An antibody approaching this site on the LGFP repeat-containing protein from Rhodococcus faced a mixed chemical problem. A helix presented acidic side chains beside a leucine, a loop of alanines and threonines offered little side-chain surface to grip, and nearby strands carried aromatic rings. One set of antibody loops had to accommodate all of these.

The target sequence was: MGTVTAAAAPAPGPVHVQAADCKGYWPSPYQVCGEIKDLYDSLGGPSSSLSFPKGNEVTNPDGSKRQEFLGGAIVWTAATGAYVE

The starting antibody Fv was: VH: QVQLVESGGGVVRPGRSLRLSCAASGFTFSNHRMNWVRQAPGKGLEWVAYIHSGGSEKYYRDSVKGRFTISRDDSKNTLYLQMNSLRTEDTAVYYCARFRRIGLRIKPDEEGANVWGLGTTVTVSS VL: DIVMTQSPLSLSVTPGEPASISCRSSQSLATRSGRTFLDWYLQKPGHSPQLLIYLASNRESGVPDRFSGSGSGTEYTLKISRVEAEDVGVYYCMQPKEMPRTFGQGTKLEIK

Every verdict on binding below came from a prediction, as did every structure, and nothing was measured. Residues are numbered sequentially along each chain, without an antibody numbering scheme, and those marked heavy or light belong to the binder.

In the starting model, heavy Arg33 and heavy Arg101 formed salt bridges with target Glu35 and Asp38, respectively. Heavy Tyr50 and Tyr59 and light Met99 and Arg101 gathered around target Ala78 and Ala79, while light Arg35 and Phe37 lay against target Tyr83.

## Mutant 1

For the mutant combining heavy Ile102 to Leu, heavy Gly103 to Lys and light Arg35 to Trp, binding was predicted to be worse than for the starting design. Heavy Ile102 and light Arg35 had both rested on target Tyr83, and the arginine had also hydrogen-bonded to the backbone of target Val84. Heavy Gly103 had only grazed target Leu39 and Ser42.

The mutant could not be placed reliably, so its new contacts were unknown. A rigid indole may have failed to reach the backbone as arginine did, or lysine may have crowded the helix.

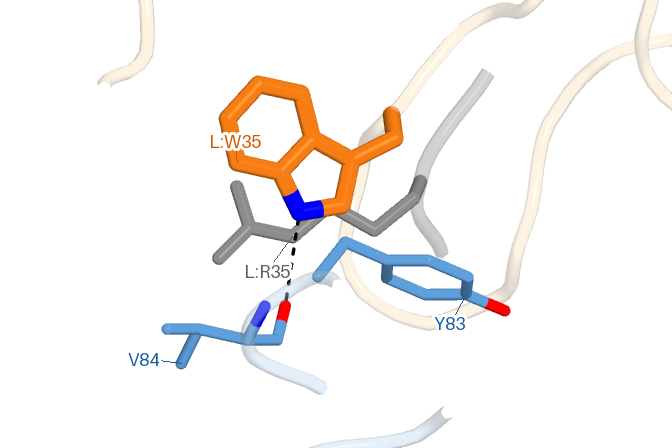
Light Arg35 to Trp is shown near target Tyr83 and Val84, with the old side chain gray, the new one orange and the target residues blue. Only one of the repeated predictions is pictured each time, with dashes for its possible hydrogen bonds; the text follows the consensus of the predictions, so the two can differ.

## Mutant 2

Heavy Tyr50 to Trp, heavy Arg101 to Tyr, light Phe37 to Leu and light Lys97 to Arg amounted to a large downgrade in predicted binding from the starting design. Heavy Tyr50 had contacted target Ala78, light Phe37 had covered target Thr80 and Tyr83, and light Lys97 had been marginal.

No dependable pose emerged. Tyrosine, being neutral, could not have kept the salt bridge from heavy Arg101 to target Asp38, but enlarging one contacting ring and removing another could also have spoiled the fit.

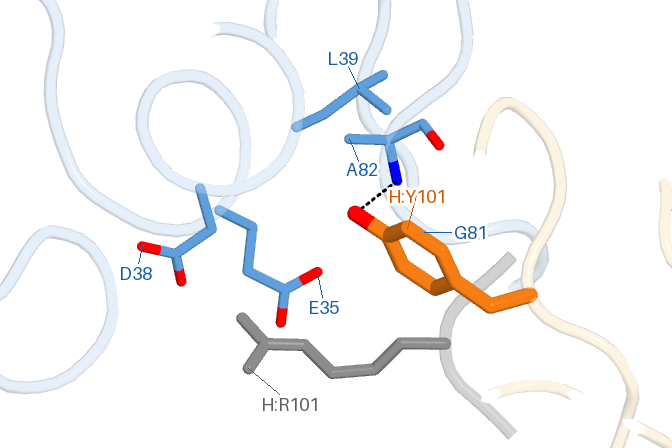
Heavy Arg101 to Tyr is shown with target Glu35, Asp38 and Leu39.

## Mutant 3

The binder bearing heavy Gly54 to Val and light Pro96 to Trp was predicted to engage the target about as tightly as the starting design, which was retained. Heavy position 54 made no lasting contact in either form. Light Pro96 had shared a main-chain hydrogen bond with target Thr80, whereas tryptophan leaned against that residue.

The binder shifted, so that heavy His52 hydrogen-bonded to target Glu35 and light Thr31 met target Tyr83. Meanwhile heavy Arg33 lost its packing against target Glu35 and its bond to the Ala78 backbone, and heavy Tyr50 left that alanine. Gains and losses apparently cancelled.

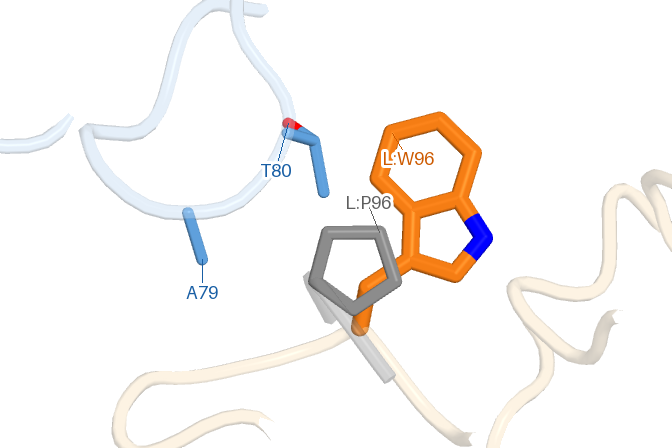
Light Pro96 to Trp is shown beside target Ala79 and Thr80.

## Mutant 4

After heavy Arg101 to Ser, heavy Leu104 to Ile and light Pro96 to Val, the binder was expected to hold the target more loosely than the starting design did. Both heavy residues had contacted target Asp38, and the proline's backbone had bonded to target Thr80.

Serine was too short and lacked the charge to replace the salt bridge, and removing proline might have loosened its loop. Without a trustworthy model of the complex, these remained conjectures.

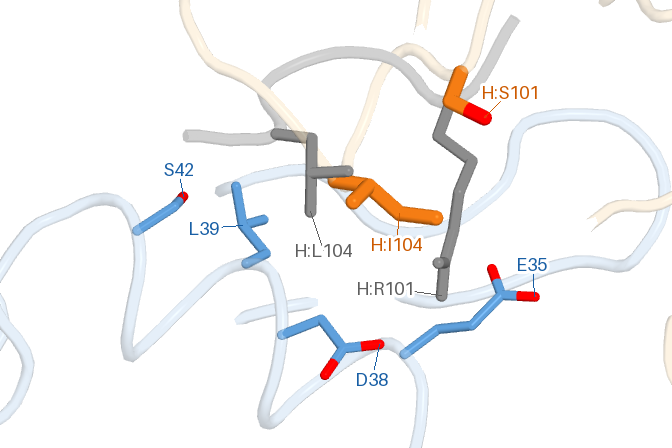
Heavy Leu104 to Ile and heavy Arg101 to Ser are shown with target Glu35, Asp38, Leu39 and Ser42.

## Mutant 5

Given heavy Gly55 to Thr, heavy Leu104 to Tyr and light Arg101 to Tyr, predicted binding rose, and this mutant became the best design so far. Where heavy Leu104 had touched target Asp38, tyrosine lay against target Leu39 and Ser42 and hydrogen-bonded to the Leu39 backbone. A ring tipped with a hydroxyl plausibly suited this partly nonpolar, partly polar patch.

Light Tyr101 preserved the packing and backbone hydrogen bond at target Ala79, though not the bond to Ala78, and heavy Thr55 made no stable contact. As the pose shifted, heavy His52 gained a hydrogen bond to target Glu35, heavy Arg33 and Arg101 stopped packing against that glutamate, and the salt bridge to target Asp38 disappeared. The benefit could not be assigned to one substitution.

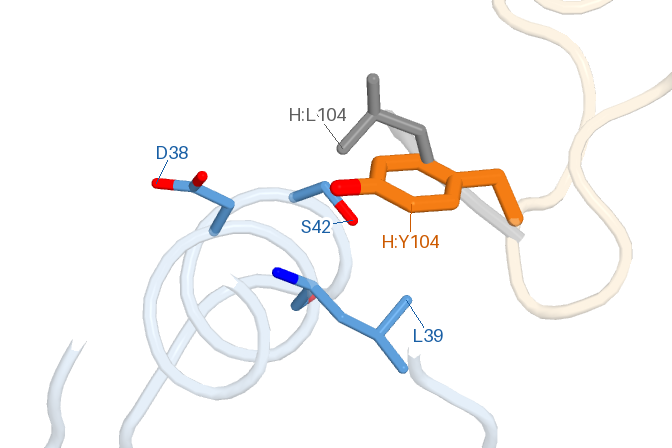
Heavy Leu104 to Tyr is shown against target Asp38, Leu39 and Ser42.

## Mutant 6

For the mutant with heavy His52 to Gln, heavy Asn114 to Asp and light Pro96 to Thr, computed binding was far worse than for the best design so far. Heavy His52 had touched and hydrogen-bonded to target Glu35. Light Pro96 by now only brushed target Ala79 and Thr80, and heavy Asn114 had no regular partner on the target.

The mutant's placement was uncertain, and the old contacts did not identify a cause. Altered loop shape was as possible as a disturbed bond to the glutamate.

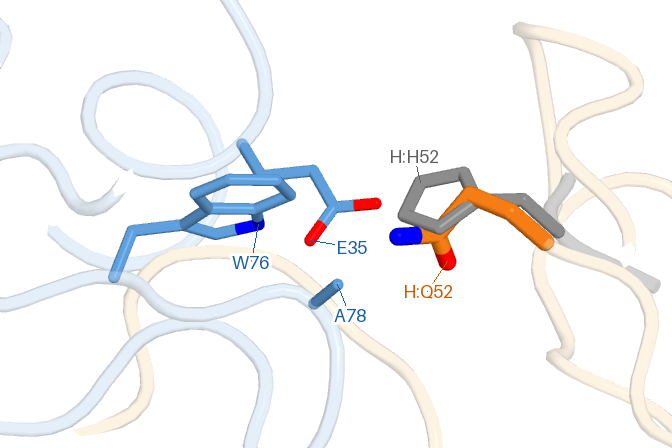
Heavy His52 to Gln is shown near target Glu35, Trp76 and Ala78, with the mutant laid onto the earlier design's pose.

## Mutant 7

Heavy Tyr59 to Asn, heavy Tyr104 to Asn and light Phe37 to Asn together represented a severe downgrade in predicted binding. The original rings had covered, in order, target Ala78, target Leu39 and Ser42, and target Thr80 and Tyr83.

Asparagine can form hydrogen bonds but offers little nonpolar surface. No reliable pose was obtained, although stripping aromatic surface from across the interface was a likely explanation.

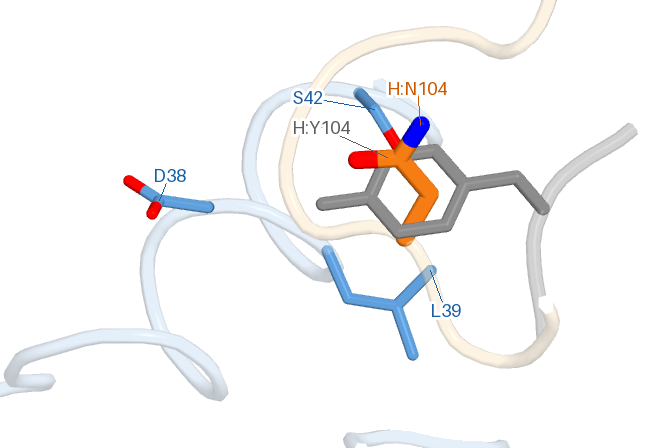
Heavy Tyr104 to Asn is shown near target Asp38, Leu39 and Ser42, with the mutant laid onto the earlier design's pose.

## Mutant 8

The binder bearing heavy His52 to Gln, heavy Ala113 to Asn, light Met99 to Leu and light Tyr101 to Arg was predicted to engage the target about as tightly as the best design so far, and was not kept. Heavy Gln52 retained the hydrogen bond to target Glu35, and light Arg101 the one to the backbone of target Ala79, though each lost its predecessor's packing.

Light Leu99 reached target Ala78 as well as Ala79, and heavy Tyr104 added contact with target Asp38, perhaps in compensation. Heavy position 113 stayed out of the interface. Glutamine at heavy 52 could thus be tolerated, making it unlikely to be the sole cause of the fall in mutant 6.

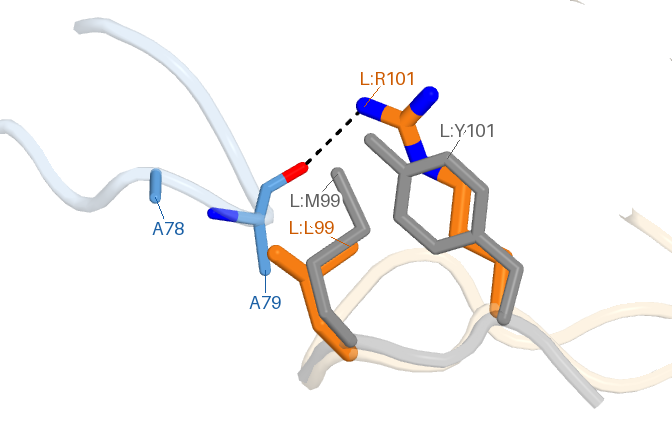
Light Met99 to Leu and light Tyr101 to Arg are shown with target Ala78 and Ala79.

## Mutant 9

After heavy Asp109 to Ser, light Glu60 to Ala, light Lys97 to Leu and light Met99 to Leu, the binder was predicted to hold the target more tightly than the best design so far, and all four substitutions were carried forward. Light Leu99 again spanned target Ala78 and Ala79, where methionine had met only Ala79, while light Leu97 remained at the fringe of that loop. Heavy Gly103 gained a main-chain hydrogen bond with target Thr80. Contacts from heavy Tyr104 to target Ser42 and from light Ser33 to target Glu85 lapsed.

Neither heavy 109 nor light 60 steadily touched the target, but removing their negative charges may have eased the approach to an acidic site. Leucine's fit against the alanine methyl groups was another possible contribution.

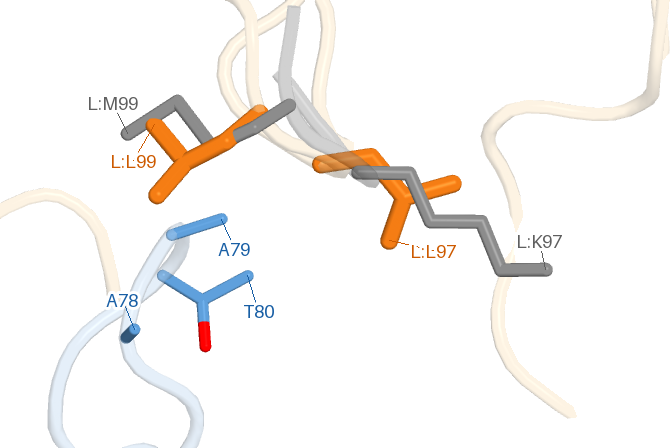
Light Met99 to Leu and light Lys97 to Leu are shown with target Ala78, Ala79 and Thr80.

## Mutant 10

Given heavy Ile102 to Val and heavy Tyr104 to Arg, predicted binding dropped below that of the best design so far. Valine still touched target Thr80, though with a smaller side chain. Arginine stayed against target Leu39 but hydrogen-bonded to Ser42 instead of the Leu39 backbone.

The contacts looked similar, yet a flexible arginine generally costs more to immobilize and desolvate than a tyrosine. That cost, or the surface lost with valine, may have explained the decline.

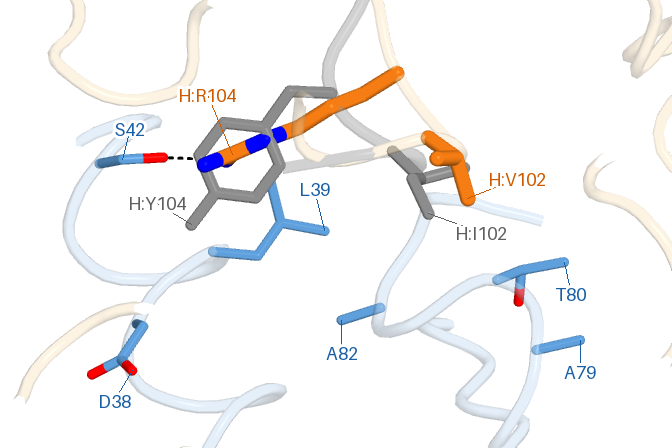
Heavy Tyr104 to Arg and heavy Ile102 to Val are shown with target Leu39, Ser42 and Thr80.

## Mutant 11

For the mutant with heavy His52 to Gln and heavy Lys107 to Tyr, the interface was predicted to bind better, making it the new best design so far. Glutamine's amide, a natural donor to a carboxylate, kept the hydrogen bond to target Glu35 without histidine's packing. Heavy position 107 made no persistent contact before or after, and light Ser33 regained target Glu85.

These small changes did not clearly explain the gain. Since heavy Gln52 had now accompanied worse, level and better predictions, it could not take the credit alone.

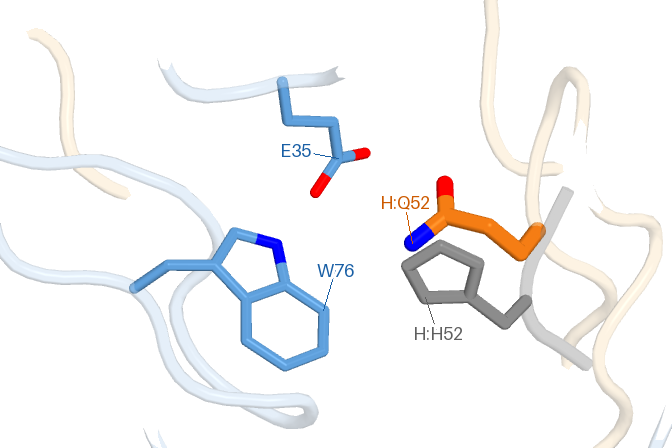
Heavy His52 to Gln is shown beside target Glu35 and Trp76.

## Mutant 12

Heavy Gln52 to Tyr with light Tyr101 to Ile was a large downgrade in modelled binding from the best design so far. Heavy Tyr52 pressed against target Gly34 and Glu35, and its hydrogen bond went to the glutamate's backbone instead of its side chain. Light Ile101, having no side-chain donor, lost the bond to target Ala79 and no longer held contact there.

The binder moved, bringing heavy Ile102 onto target Tyr83 and breaking the bond between heavy Gly103 and target Thr80. Either added bulk at the helix or the lost hold on the loop could have been responsible.

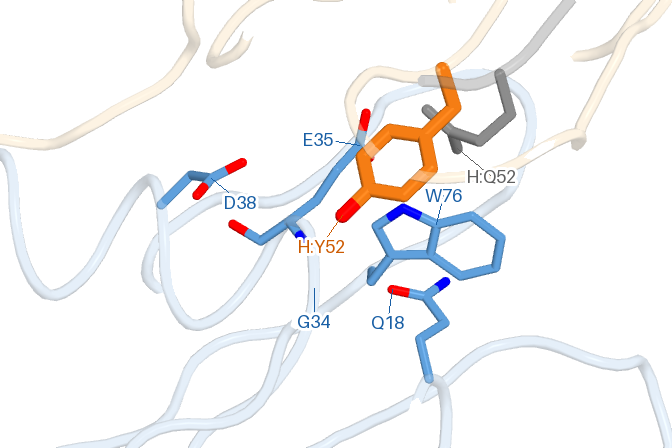
Heavy Gln52 to Tyr is shown with target Gly34, Glu35, Asp38 and Trp76.

## Mutant 13

The binder bearing heavy Glu57 to His, heavy Lys58 to Gln, light Leu99 to Met and light Tyr101 to Met was predicted to engage the target far less tightly than the best design so far. Neither heavy position made a steady contact, and light Met99 covered target Ala78 and Ala79 as leucine had.

Light Met101, however, only skimmed target Ala79 and made no hydrogen bond to it. Again the pose shifted and heavy Gly103 lost its bond to target Thr80. Together with mutant 12, this suggested that light 101 needed a donor, although neither mutant isolated that substitution.

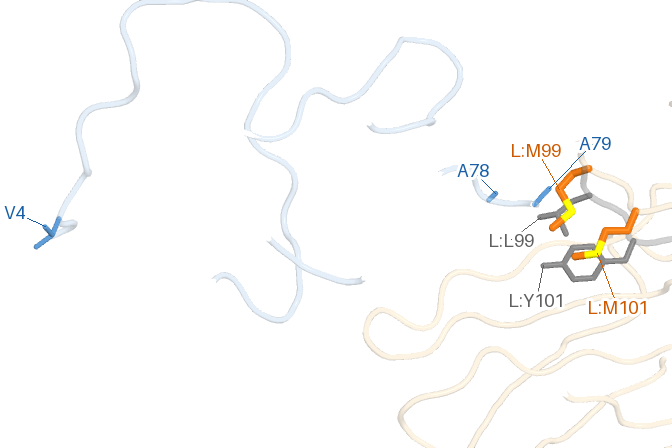
Light Leu99 to Met and light Tyr101 to Met are shown with target Val4, Ala78 and Ala79.

## Mutant 14

After heavy Ser56 to Gly, heavy Gly103 to Pro, light Arg35 to Ile and light Tyr101 to Arg, the binder was expected to hold the target much more loosely than the best design so far. Heavy Pro103 gave up the main-chain bond to target Thr80 and settled on target Leu39, where heavy Tyr104 lost both its packing and its hydrogen bond. Proline restricts the backbone and lacks an amide hydrogen, so it may have reshaped the loop.

Light Ile35 still touched target Tyr83 but could not bond to the Val84 backbone, and heavy 56 remained without a partner. Light Arg101 kept the bond to target Ala79 and heavy Arg101 recovered its salt bridge to target Asp38, but these evidently did not offset the losses.

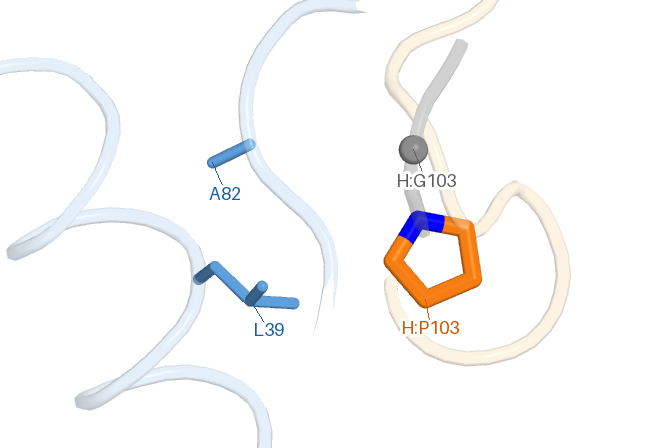
Heavy Gly103 to Pro is shown near target Leu39 and Ala82, with the old binder laid onto the new pose.

## Mutant 15

Given heavy Glu57 to Tyr and heavy Ile102 to His, predicted binding stayed about level, and the best design so far was unchanged. Heavy Tyr57 made a new contact with target Thr5, and histidine took over isoleucine's place against target Thr80.

The bond from heavy Gly103 to target Thr80 was lost. Either the new contact compensated, or that bond mattered less than mutants 12 to 14 had implied.

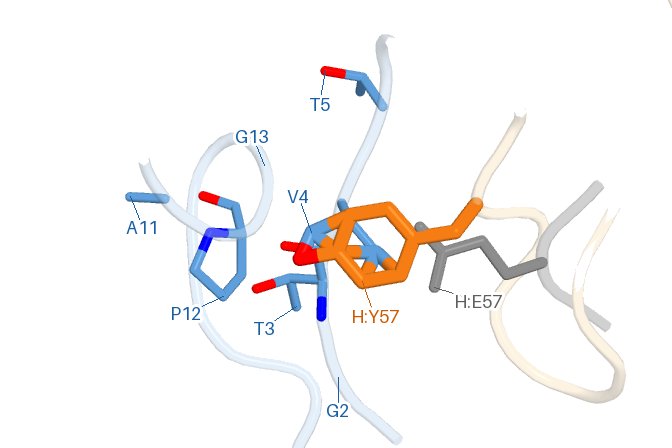
Heavy Glu57 to Tyr is shown with target Thr3, Val4, Thr5 and Pro12.

## The design and its target

The best design overall was mutant 11, whose predicted binding was far better than that of the start and whose interface was modelled with confidence. It had acquired heavy Gln52, Thr55, Tyr104, Tyr107 and Ser109, and light Ala60, Leu97, Leu99 and Tyr101.

Its sequence was: VH: QVQLVESGGGVVRPGRSLRLSCAASGFTFSNHRMNWVRQAPGKGLEWVAYIQSGTSEKYYRDSVKGRFTISRDDSKNTLYLQMNSLRTEDTAVYYCARFRRIGYRIYPSEEGANVWGLGTTVTVSS VL: DIVMTQSPLSLSVTPGEPASISCRSSQSLATRSGRTFLDWYLQKPGHSPQLLIYLASNRASGVPDRFSGSGSGTEYTLKISRVEAEDVGVYYCMQPLELPYTFGQGTKLEIK

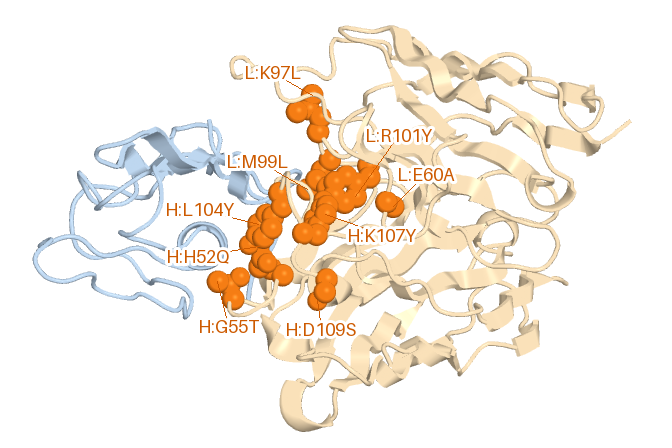
The final complex is shown with the target pale blue, the binder pale orange and the side chains that differ from the start as orange spheres.

The predictions favored a binder that covered the target's small side chains while hydrogen-bonding to its backbone. At the target loop from Thr77 to Thr80, this meant aromatic rings at heavy 50, heavy 59 and light 37, a nonpolar side chain such as leucine at light 99, isoleucine or possibly histidine at heavy 102, and glycine at heavy 103. It also meant a long donor at light 101, with tyrosine retained and arginine tolerated in one setting.

On the helix, the favored design met target Glu35 with heavy Arg33 and a medium-sized donor, glutamine or earlier histidine, at heavy 52, and covered target Leu39 with heavy Tyr104. A salt bridge to target Asp38 appeared dispensable. On the strand, light Arg35 supplied both packing against target Tyr83 and a bond to the Val84 backbone.

Because the substitutions always came in groups, each preference was an inference. With that caution, the predictions favored avoiding nonpolar replacements for the donors at light 35 and light 101, proline or lysine at heavy 103, tyrosine at heavy 52, and small polar residues in place of the interface's aromatic rings.